A histidine at the end of a short helix stood in the middle of the binding site, between a small hydrophobic patch and a polar rim. The target was the archaeal small ribosomal subunit protein eS17, and the binder an antibody Fv.

Target sequence: MGNIRSQKIKRTSKELVAKYHQHLSTDFDKNKILVNKLTNVGSKRMRNRIAGYVTRIMVQIKDGKVQVIEKLAVGGATQFK

Starting Fv: VH: EVQLVESGGGLVQPGGSLRLSCAASGFTLSDYNMSWVRQAPGKGLEWVSVIGKYGSIYYADSVKGRFTISRHNSKNTLYLQMNSLRAEDTAVYYCARMDFTDSVWGQGTTVTVSS VL: DIVMTQSPSFLSASVGDRVTITCRASQGIIALLAWYQQKPGKAPKLLIYALDDLYSGVPSRFSGSGSGTEFTLTISSLQPEDFATYYCQQSDSSPRVTFGQGTKLEIK

Structure prediction before any mutation:
């Protein structure tokens, strides 16, 4: 039960970072605003957990522990390594 | 205090060149998407160019091939090199830090392209 | 490119009026839509960000709404200091942005 919700939070967070990393930052409160606008995830609690995980990924990117690979121009998706 | 100060505007002949500078203070310029936005006399805002926080660079079609955006991180300064200037490039040029929750604008620097 | 088209281009209204300005996107956008106010000789000021969030210090008479391709800025009771030009701006294509052409609001 908890692992299913945790896996959903991780997947959604990675998809948001891949698509919207240019808007995201290491500021949880700013990231929370973006998550609330860009997701239909049901509860506020789940959106806050997504925002927390997104923020953690963004800290890892800033620290050089995770690479963001931006696709060229046309509707590009970003992938983690 | 977060601040942007543009400089380098002036009068220049068609075909000439000019380099605009934007000094940033109170924040690290390379952590943000940084844009140039211009406004011709009596006209609306026109986005010109951006250098993204991850290094991607884009230009409006009207300036592509003539203008070059760059930054110098240790000076915390954004630049716009403008070559092959035309009368239609006459405008106030703003440096802007645009984020989906905030924006910071300089006062603008005026570029006049006239014979 | 996402083209933003504002209407009307020019609006004249009286103090106390309810004013609505519309911005239409050439394709559907998510809620990364901002509204700016600009007075003559000044840099633009952010009013509304992320569709409907009021920027700090902006009076509550300003509000934003919309979805898909159509977005509105509403001033519920026009004040003399609201005489300005208003721009919408999308950032769904970040780091690229696009502005509408502007709506000049004059007080009768």
């Amino acid at each position: 039960m908890g692992n299913i919700r945790s896996q959903k939070i991780k997947r959604t967070s990675k998809e948001l970072v891949a698509k919207y990393h240019q808007h995201l930052s290491t500021d949880f409160d700013k990231n929370k605003i973006l998550v609330n606008k860009l997701t239909n995830v049901g509860s506020k609690r789940m959106r806050n957990r997504i925002a927390g995980y997104v923020t953690r990924i963004m800290v890892q990117i800033k620290d050089g522990k995770v690479q963001v690979i931006e696709k060229l121009a046309v509707g590009g998706a970003t992938q983690f390594k | 205090e977060v601040q942007l100060v543009e400089s380098g505007g002036g009068l220049v002949q068609p075909g000439g060149s000019l380099r605009l500078s934007c000094a940033a203070s109170g924040f690290t310029l390379s952590d943000y998407n940084m844009s140039w936005v211009r406004q011709a006399p009596g006209k609306g805002l026109e986005w010109v160019s951006v250098i993204g926080k991850y290094g991607s660079i884009y230009y409006a079609d009207s300036v592509k091939g003539r203008f070059t955006i760059s930054r110098h991180n240790s000076k915390n300064t954004l630049y716009l090199q403008m070559n092959s200037l035309r009368a239609e490039d006459t405008a106030v040029y703003y440096c802007a830090r645009m984020d989906f929750t905030d924006s910071v604008w300089g006062q603008g620097t005026t570029v006049t392209v006239s014979s | 490119d996402i083209v933003m088209t504002q209407s009307p281009s020019f609006l004249s209204a009286s103090v106390g009026d309810r004013v609505t300005i519309t911005c239409r996107a050439s394709q559907g956008i998510i809620a990364l839509l901002a509204w700016y106010q600009q007075k003559p000789g000044k840099a633009p000021k952010l009013l509304i960000y992320a569709l409907d969030d009021l920027y700090s210090g902006v009076p509550s008479r300003f509000s934003g709404s919309g979805s898909g391709t159509e977005f509105t800025l509403t001033i519920s009771s026009l004040q003399p200091e609201d005489f300005a030009t208003y721009y919408c701006q999308q950032s769904d294509s970040s780091p690229r942005v696009t502005f509408g052409q502007g709506t000049k609001l004059e007080i009768k």

All structures and outcomes described here were computed rather than measured. Binder residues carry the prefix H: (heavy) or L: (light), target residues carry none, and numbering is sequential along each chain. Each variant was built on, and compared with, the best design so far, called the reference.

## Variant 1

H:Ser56, which grazed Gln22 and Glu70, was changed to Gly, and H:Phe100, which lay against His23, Ile33 and Leu34, to Lys. The pair was predicted to make the binder far less potent. No reliable complex emerged, possibly because a charged amine suited the hydrophobic patch poorly.

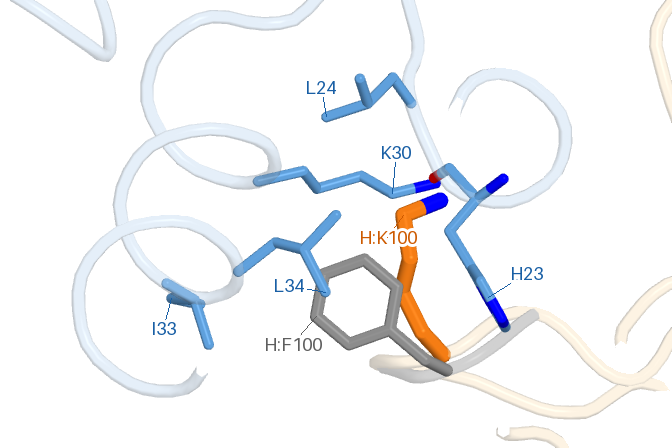
H:Phe100 to Lys, laid onto the reference pose near His23, Ile33 and Leu34, with the old side chain gray, the new one orange and target residues blue. These views use one predicted model apiece and draw its polar contacts as dashes; the text counts only contacts that most of the models share.

## Variant 2

H:Gly52 to Arg replaced a residue that brushed Gln22, and L:Pro95 to Ala one that rested against it. All told, modelled binding was about unchanged, and the reference was retained. H:Arg52 met Gln22 and formed a salt bridge with Glu70, while L:Ser93 reached Tyr20. These gains may have offset the contact lost at L:Ala95.

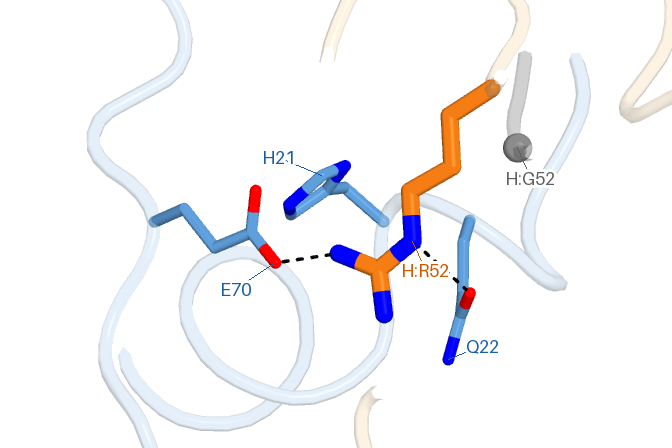
H:Gly52 to Arg, with His21, Gln22 and Glu70.

## Variant 3

H:Phe100 to Tyr added a hydroxyl at the hydrophobic patch, and L:Ser91 to Arg enlarged a residue whose backbone hydrogen-bonded to His23. The prediction was a severe impairment. The binding mode became uncertain; either substitution might have crowded the space around His23.

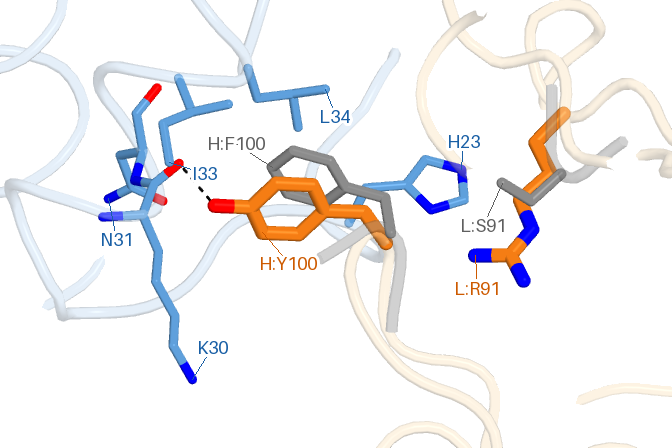
H:Phe100 to Tyr and L:Ser91 to Arg, with His23, Ile33 and Leu34.

## Variant 4

This variant combined H:Asp31 to Tyr, H:Thr101 to Gln and L:Ala50 to Gln. The aspartate had no persistent contact, the threonine touched Ile33, and the alanine lay against Lys37, hydrogen-bonding to it through the backbone. The substitutions were expected to reduce potency greatly. No dependable structure resulted, though the longer glutamines may have lacked room against the helix.

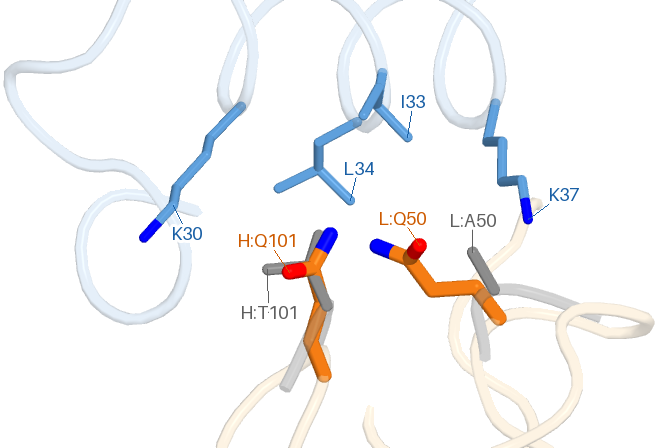
L:Ala50 to Gln and H:Thr101 to Gln, with Ile33 and Lys37.

## Variant 5

H:Gly52 to Arg, beside Gln22, was now paired with L:Leu32 to Tyr, where the leucine contacted His23 and Leu34. Overall, the variant was predicted to bind much more weakly, and it could not be placed reliably. Since the arginine had been tolerated in variant 2, the bulky, more polar tyrosine was the likelier cause.

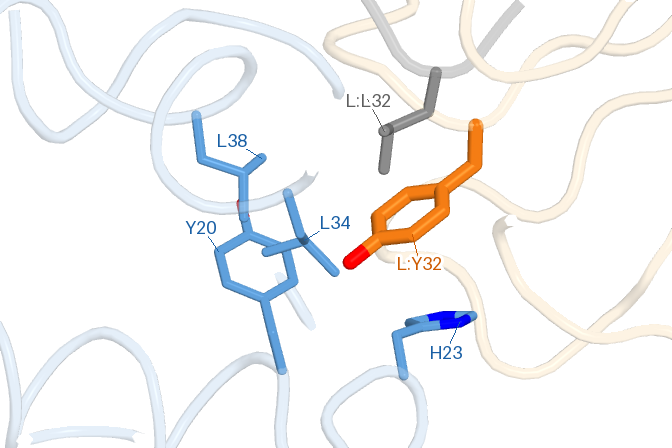
L:Leu32 to Tyr, with Tyr20, His23, Leu34 and Leu38.

## Variant 6

H:Ser56 to Arg altered a marginal contact with Gln22 and Glu70, and H:Asp99 to Arg reversed the charge of the salt-bridge partner of Lys30. A large impairment was computed. The orientation of the Fv was left unresolved, with repulsion between H:Arg99 and Lys30 a plausible contributor.

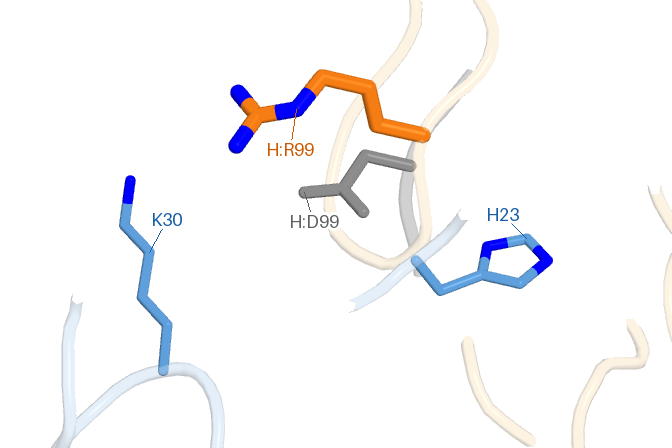
H:Asp99 to Arg, with His23 and Lys30.

## Variant 7

H:Asp99 to Asn neutralized the partner of Lys30. It was joined by L:Ala50 to Asp and L:Asp53 to Glu, at residues that held Lys37 by a backbone hydrogen bond and a salt bridge, respectively. Predicted potency fell steeply, and no credible complex formed. Extra negative charge near Lys37 apparently could not compensate for disturbing both lysine contacts.

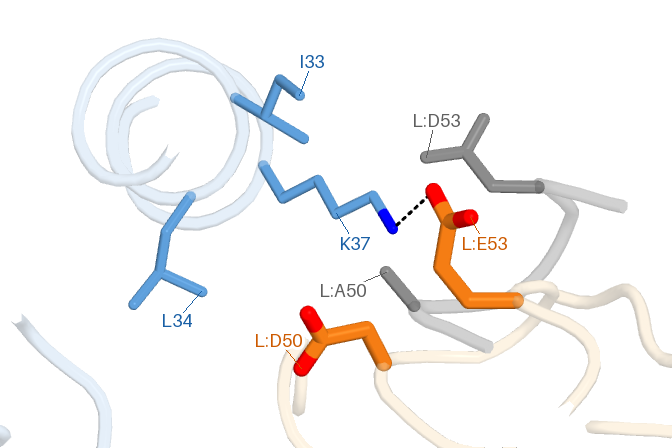
L:Ala50 to Asp and L:Asp53 to Glu, with Ile33, Leu34 and Lys37.

## Variant 8

L:Asp52 to Ser and L:Asp53 to Arg removed both carboxylates that paired with Lys37. On balance, the variant was expected to bind more weakly. Its placement was uncertain, but an acidic loop turned basic would presumably repel the lysine.

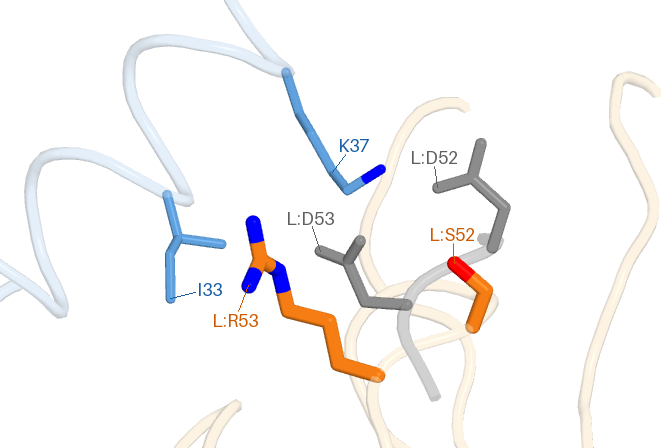
L:Asp53 to Arg and L:Asp52 to Ser, with Ile33 and Lys37.

## Variant 9

H:Tyr54, lying against His21, Gln22 and Ile61, became Asn, while L:Asp52, paired with Lys37, became Ile. The modelled effect was a major impairment. No trustworthy structure was obtained, and the loss of the aromatic ring, the charge or both could have been responsible.

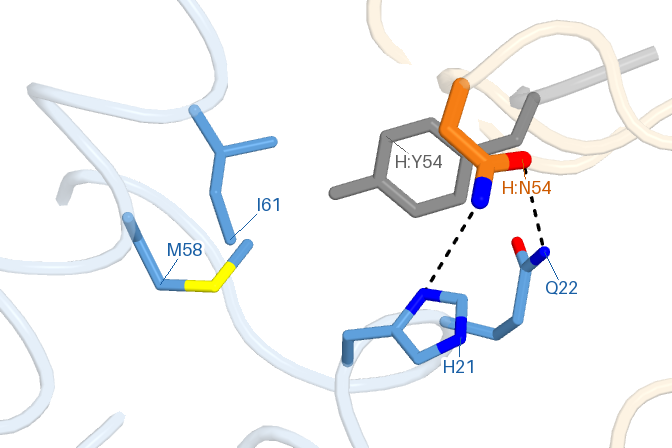
H:Tyr54 to Asn, with His21, Gln22, Met58 and Ile61.

## Variant 10

H:Lys53 to His replaced a residue that touched Gln22 and hydrogen-bonded to the Leu24 backbone, and H:Phe100 to Tyr returned at the hydrophobic patch. Together they were predicted to lower potency, again leaving the complex ill defined. Histidine may have been too short to reach Leu24, or the tyrosine hydroxyl costly to bury.

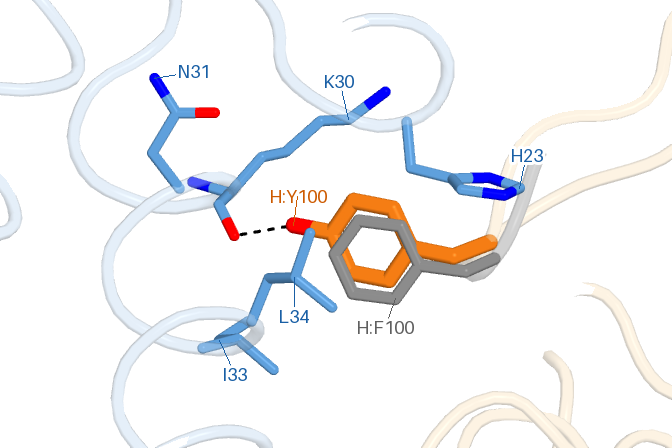
H:Phe100 to Tyr, with His23, Lys30, Ile33 and Leu34.

## Variant 11

H:Leu29 to Phe changed a residue with no lasting target contact, and H:Tyr54 to Phe removed the hydroxyl from the ring beside His21, Gln22 and Ile61. In sum, the variant was predicted to bind more strongly, and it became the reference.

H:Phe54 kept those contacts and added Met58, suggesting that a nonpolar ring suited this surface. H:Asp31 gained a salt bridge with Lys62, and H:Ser56 a hydrogen bond to Gln22. H:Phe29 remained out of contact, although an indirect contribution could not be excluded.

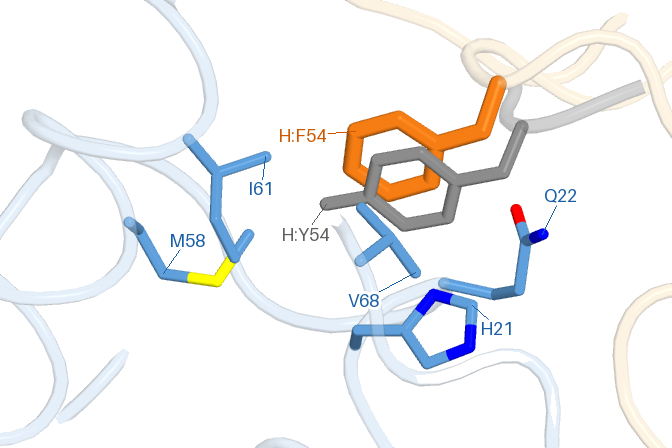
H:Tyr54 to Phe, with His21, Gln22, Met58, Ile61 and Val68.

## Variant 12

L:Ala50 to Pro and L:Asp52 to Glu altered two partners of Lys37. L:Ser94 to Thr changed a residue that touched and hydrogen-bonded to His23. The prediction was an impairment. L:Pro50 and L:Thr94 still met their partners but lost the hydrogen bonds, and L:Glu52 formed no salt bridge. These polar contacts probably needed precise geometry, and a new contact between H:Phe100 and Lys30 did not make up for them.

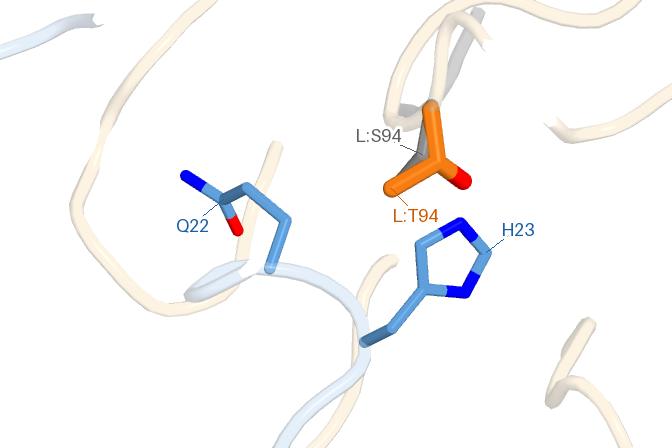
L:Ser94 to Thr, with Gln22 and His23.

## Variant 13

H:Tyr58, which only skimmed Leu72, was changed to Leu, and H:Phe100, then against Ile33 and Leu34, to Ile. The binder was expected to be less potent. H:Leu58 made no lasting contact, and H:Ile100 touched His23 and Leu34 but not Ile33. The smaller, branched side chain seemed unable to cover the patch as the ring had.

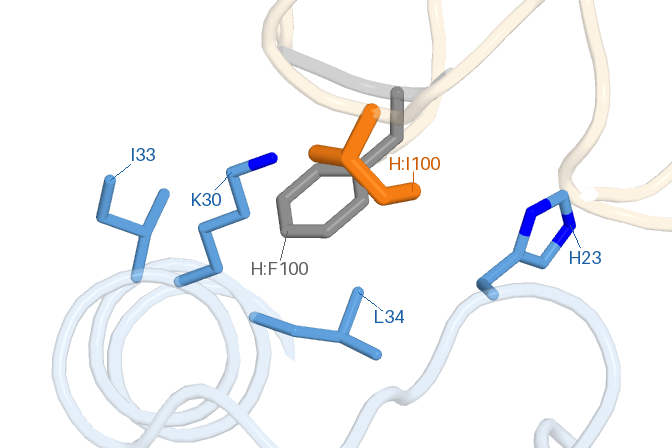
H:Phe100 to Ile, with His23, Ile33 and Leu34.

## Variant 14

H:Ser56 to Thr modified a hydrogen-bond partner of Gln22, and L:Ile30 to Asn replaced a residue contacting Leu38, Ala77, Thr78 and Gln79. All told, modelled binding was stronger, and both were carried into the new reference.

L:Asn30 retained only Leu38 of those neighbours but hydrogen-bonded to Tyr20, as L:Asp92 now did too. H:Thr56 merely grazed Gln22, so the bonds to Tyr20 offered the more evident explanation, although neither substitution was tested alone.

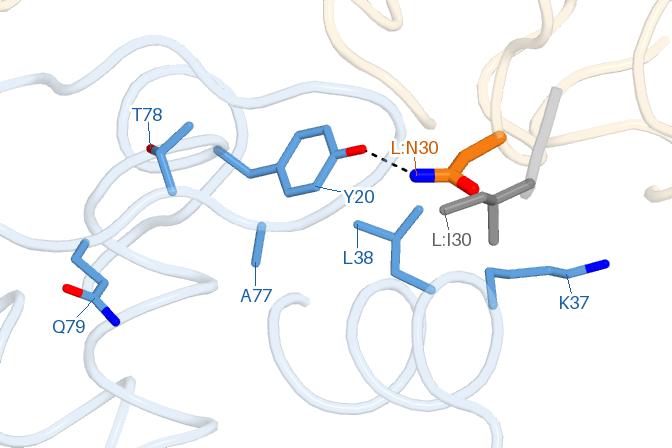
L:Ile30 to Asn, with Tyr20, Leu38, Ala77, Thr78 and Gln79.

## Variant 15

H:Phe29 to Leu, H:Phe54 to Tyr and L:Asn30 to Ile restored three starting residues. The first had no steady contact, the second lay against His21, Gln22, Met58 and Ile61, and the third engaged Tyr20 and Leu38. The computed result was an impairment. H:Tyr54 kept only Met58, L:Ile30 lost the bond to Tyr20, and the bridge from H:Asp31 to Lys62 disappeared. This supported the earlier substitutions as a group without separating them.

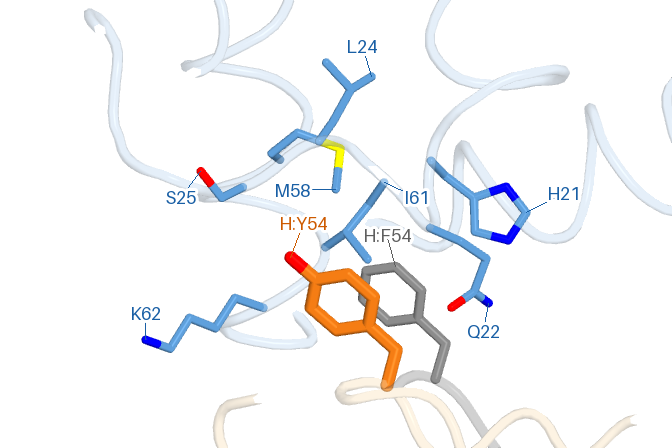
H:Phe54 to Tyr, with His21, Gln22, Met58, Ile61 and Lys62.

## Variant 16

H:Tyr58, by then out of contact, became Val, and L:Ser91, bonded through its backbone to His23, became Leu. Predicted potency was about equal, and the reference stood. H:Val58 stayed clear of the target, while L:Leu91 preserved the bond and leaned against His23. The position thus appeared to accept a larger neutral side chain, though not to reward it.

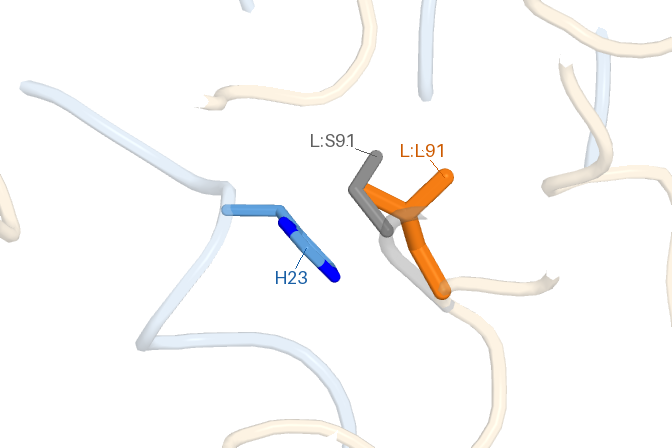
L:Ser91 to Leu, with His23.

## Variant 17

L:Ala31 to Pro and L:Asp53 to Tyr changed residues that met Lys37 by packing and by a salt bridge, respectively. L:Pro95 to Gly removed a ring that touched Gln22. Taken together, the variant was predicted to bind more strongly, and it became the reference.

L:Pro31 contacted Lys37 and Leu38, L:Tyr53 covered Ile33 and Lys37, and L:Gly95 just brushed His23. New hydrogen bonds joined H:Thr56 to Gln22 and the L:Asp92 backbone to His23, and H:Phe100 reached Lys30. L:Asn30 lost Tyr20 and Leu38, and H:Lys53 lost a bond to the Gln22 backbone. Broader nonpolar contact along the helix may have outweighed these losses, with L:Asp52 still balancing the charge of Lys37.

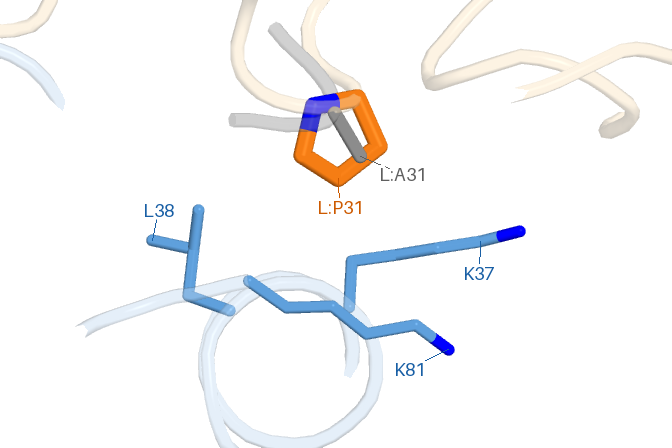
L:Ala31 to Pro, with Lys37, Leu38 and Lys81.

## Requirements of the site

Variant 17 was the best design overall, with a confidently modelled interface and far stronger predicted binding than the starting Fv. It carried H:Leu29 to Phe, H:Tyr54 to Phe, H:Ser56 to Thr, L:Ile30 to Asn, L:Ala31 to Pro, L:Asp53 to Tyr and L:Pro95 to Gly.

Final Fv: VH: EVQLVESGGGLVQPGGSLRLSCAASGFTFSDYNMSWVRQAPGKGLEWVSVIGKFGTIYYADSVKGRFTISRHNSKNTLYLQMNSLRAEDTAVYYCARMDFTDSVWGQGTTVTVSS VL: DIVMTQSPSFLSASVGDRVTITCRASQGINPLLAWYQQKPGKAPKLLIYALDYLYSGVPSRFSGSGSGTEFTLTISSLQPEDFATYYCQQSDSSGRVTFGQGTKLEIK

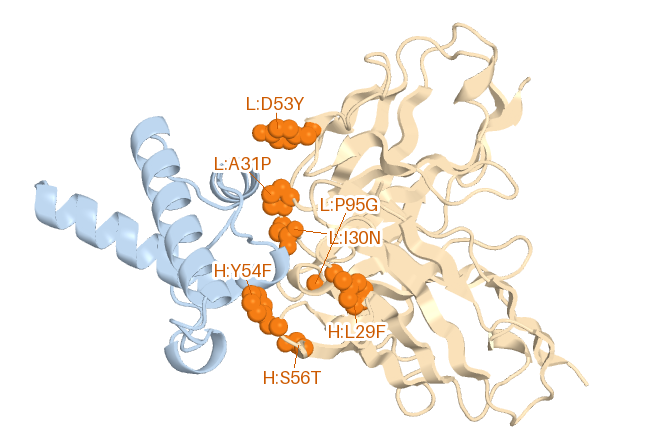
The final complex, with the target pale blue, the binder pale orange and side chains that differ from the start as orange spheres.

Because substitutions always came in groups, the preferences at single positions remained inferences. The predictions favored two phenylalanines, H:Phe100 on Lys30, Ile33 and Leu34, and H:Phe54 on His21, Met58, Ile61 and Val68. They also favored L:Leu32 against Tyr20, His23 and Leu34, with L:Pro31 and L:Tyr53 extending the packing around Lys37.

In the favored arrangement, three target lysines each had an aspartate partner: H:Asp99 for Lys30, L:Asp52 for Lys37 and H:Asp31 for Lys62. H:Asn33, H:Lys53, H:Thr56 and the L:Asp92 backbone supplied hydrogen bonds along Gln22 to Leu24, and a small L:Ala50 preserved the backbone bond to Lys37.

The predictions disfavored variants that placed positive charge opposite Lys30 or Lys37, replaced H:Asp99, L:Asp52 or H:Phe100, put a polar group at H:54, enlarged L:Ala50, or introduced bulky polar side chains beside His23.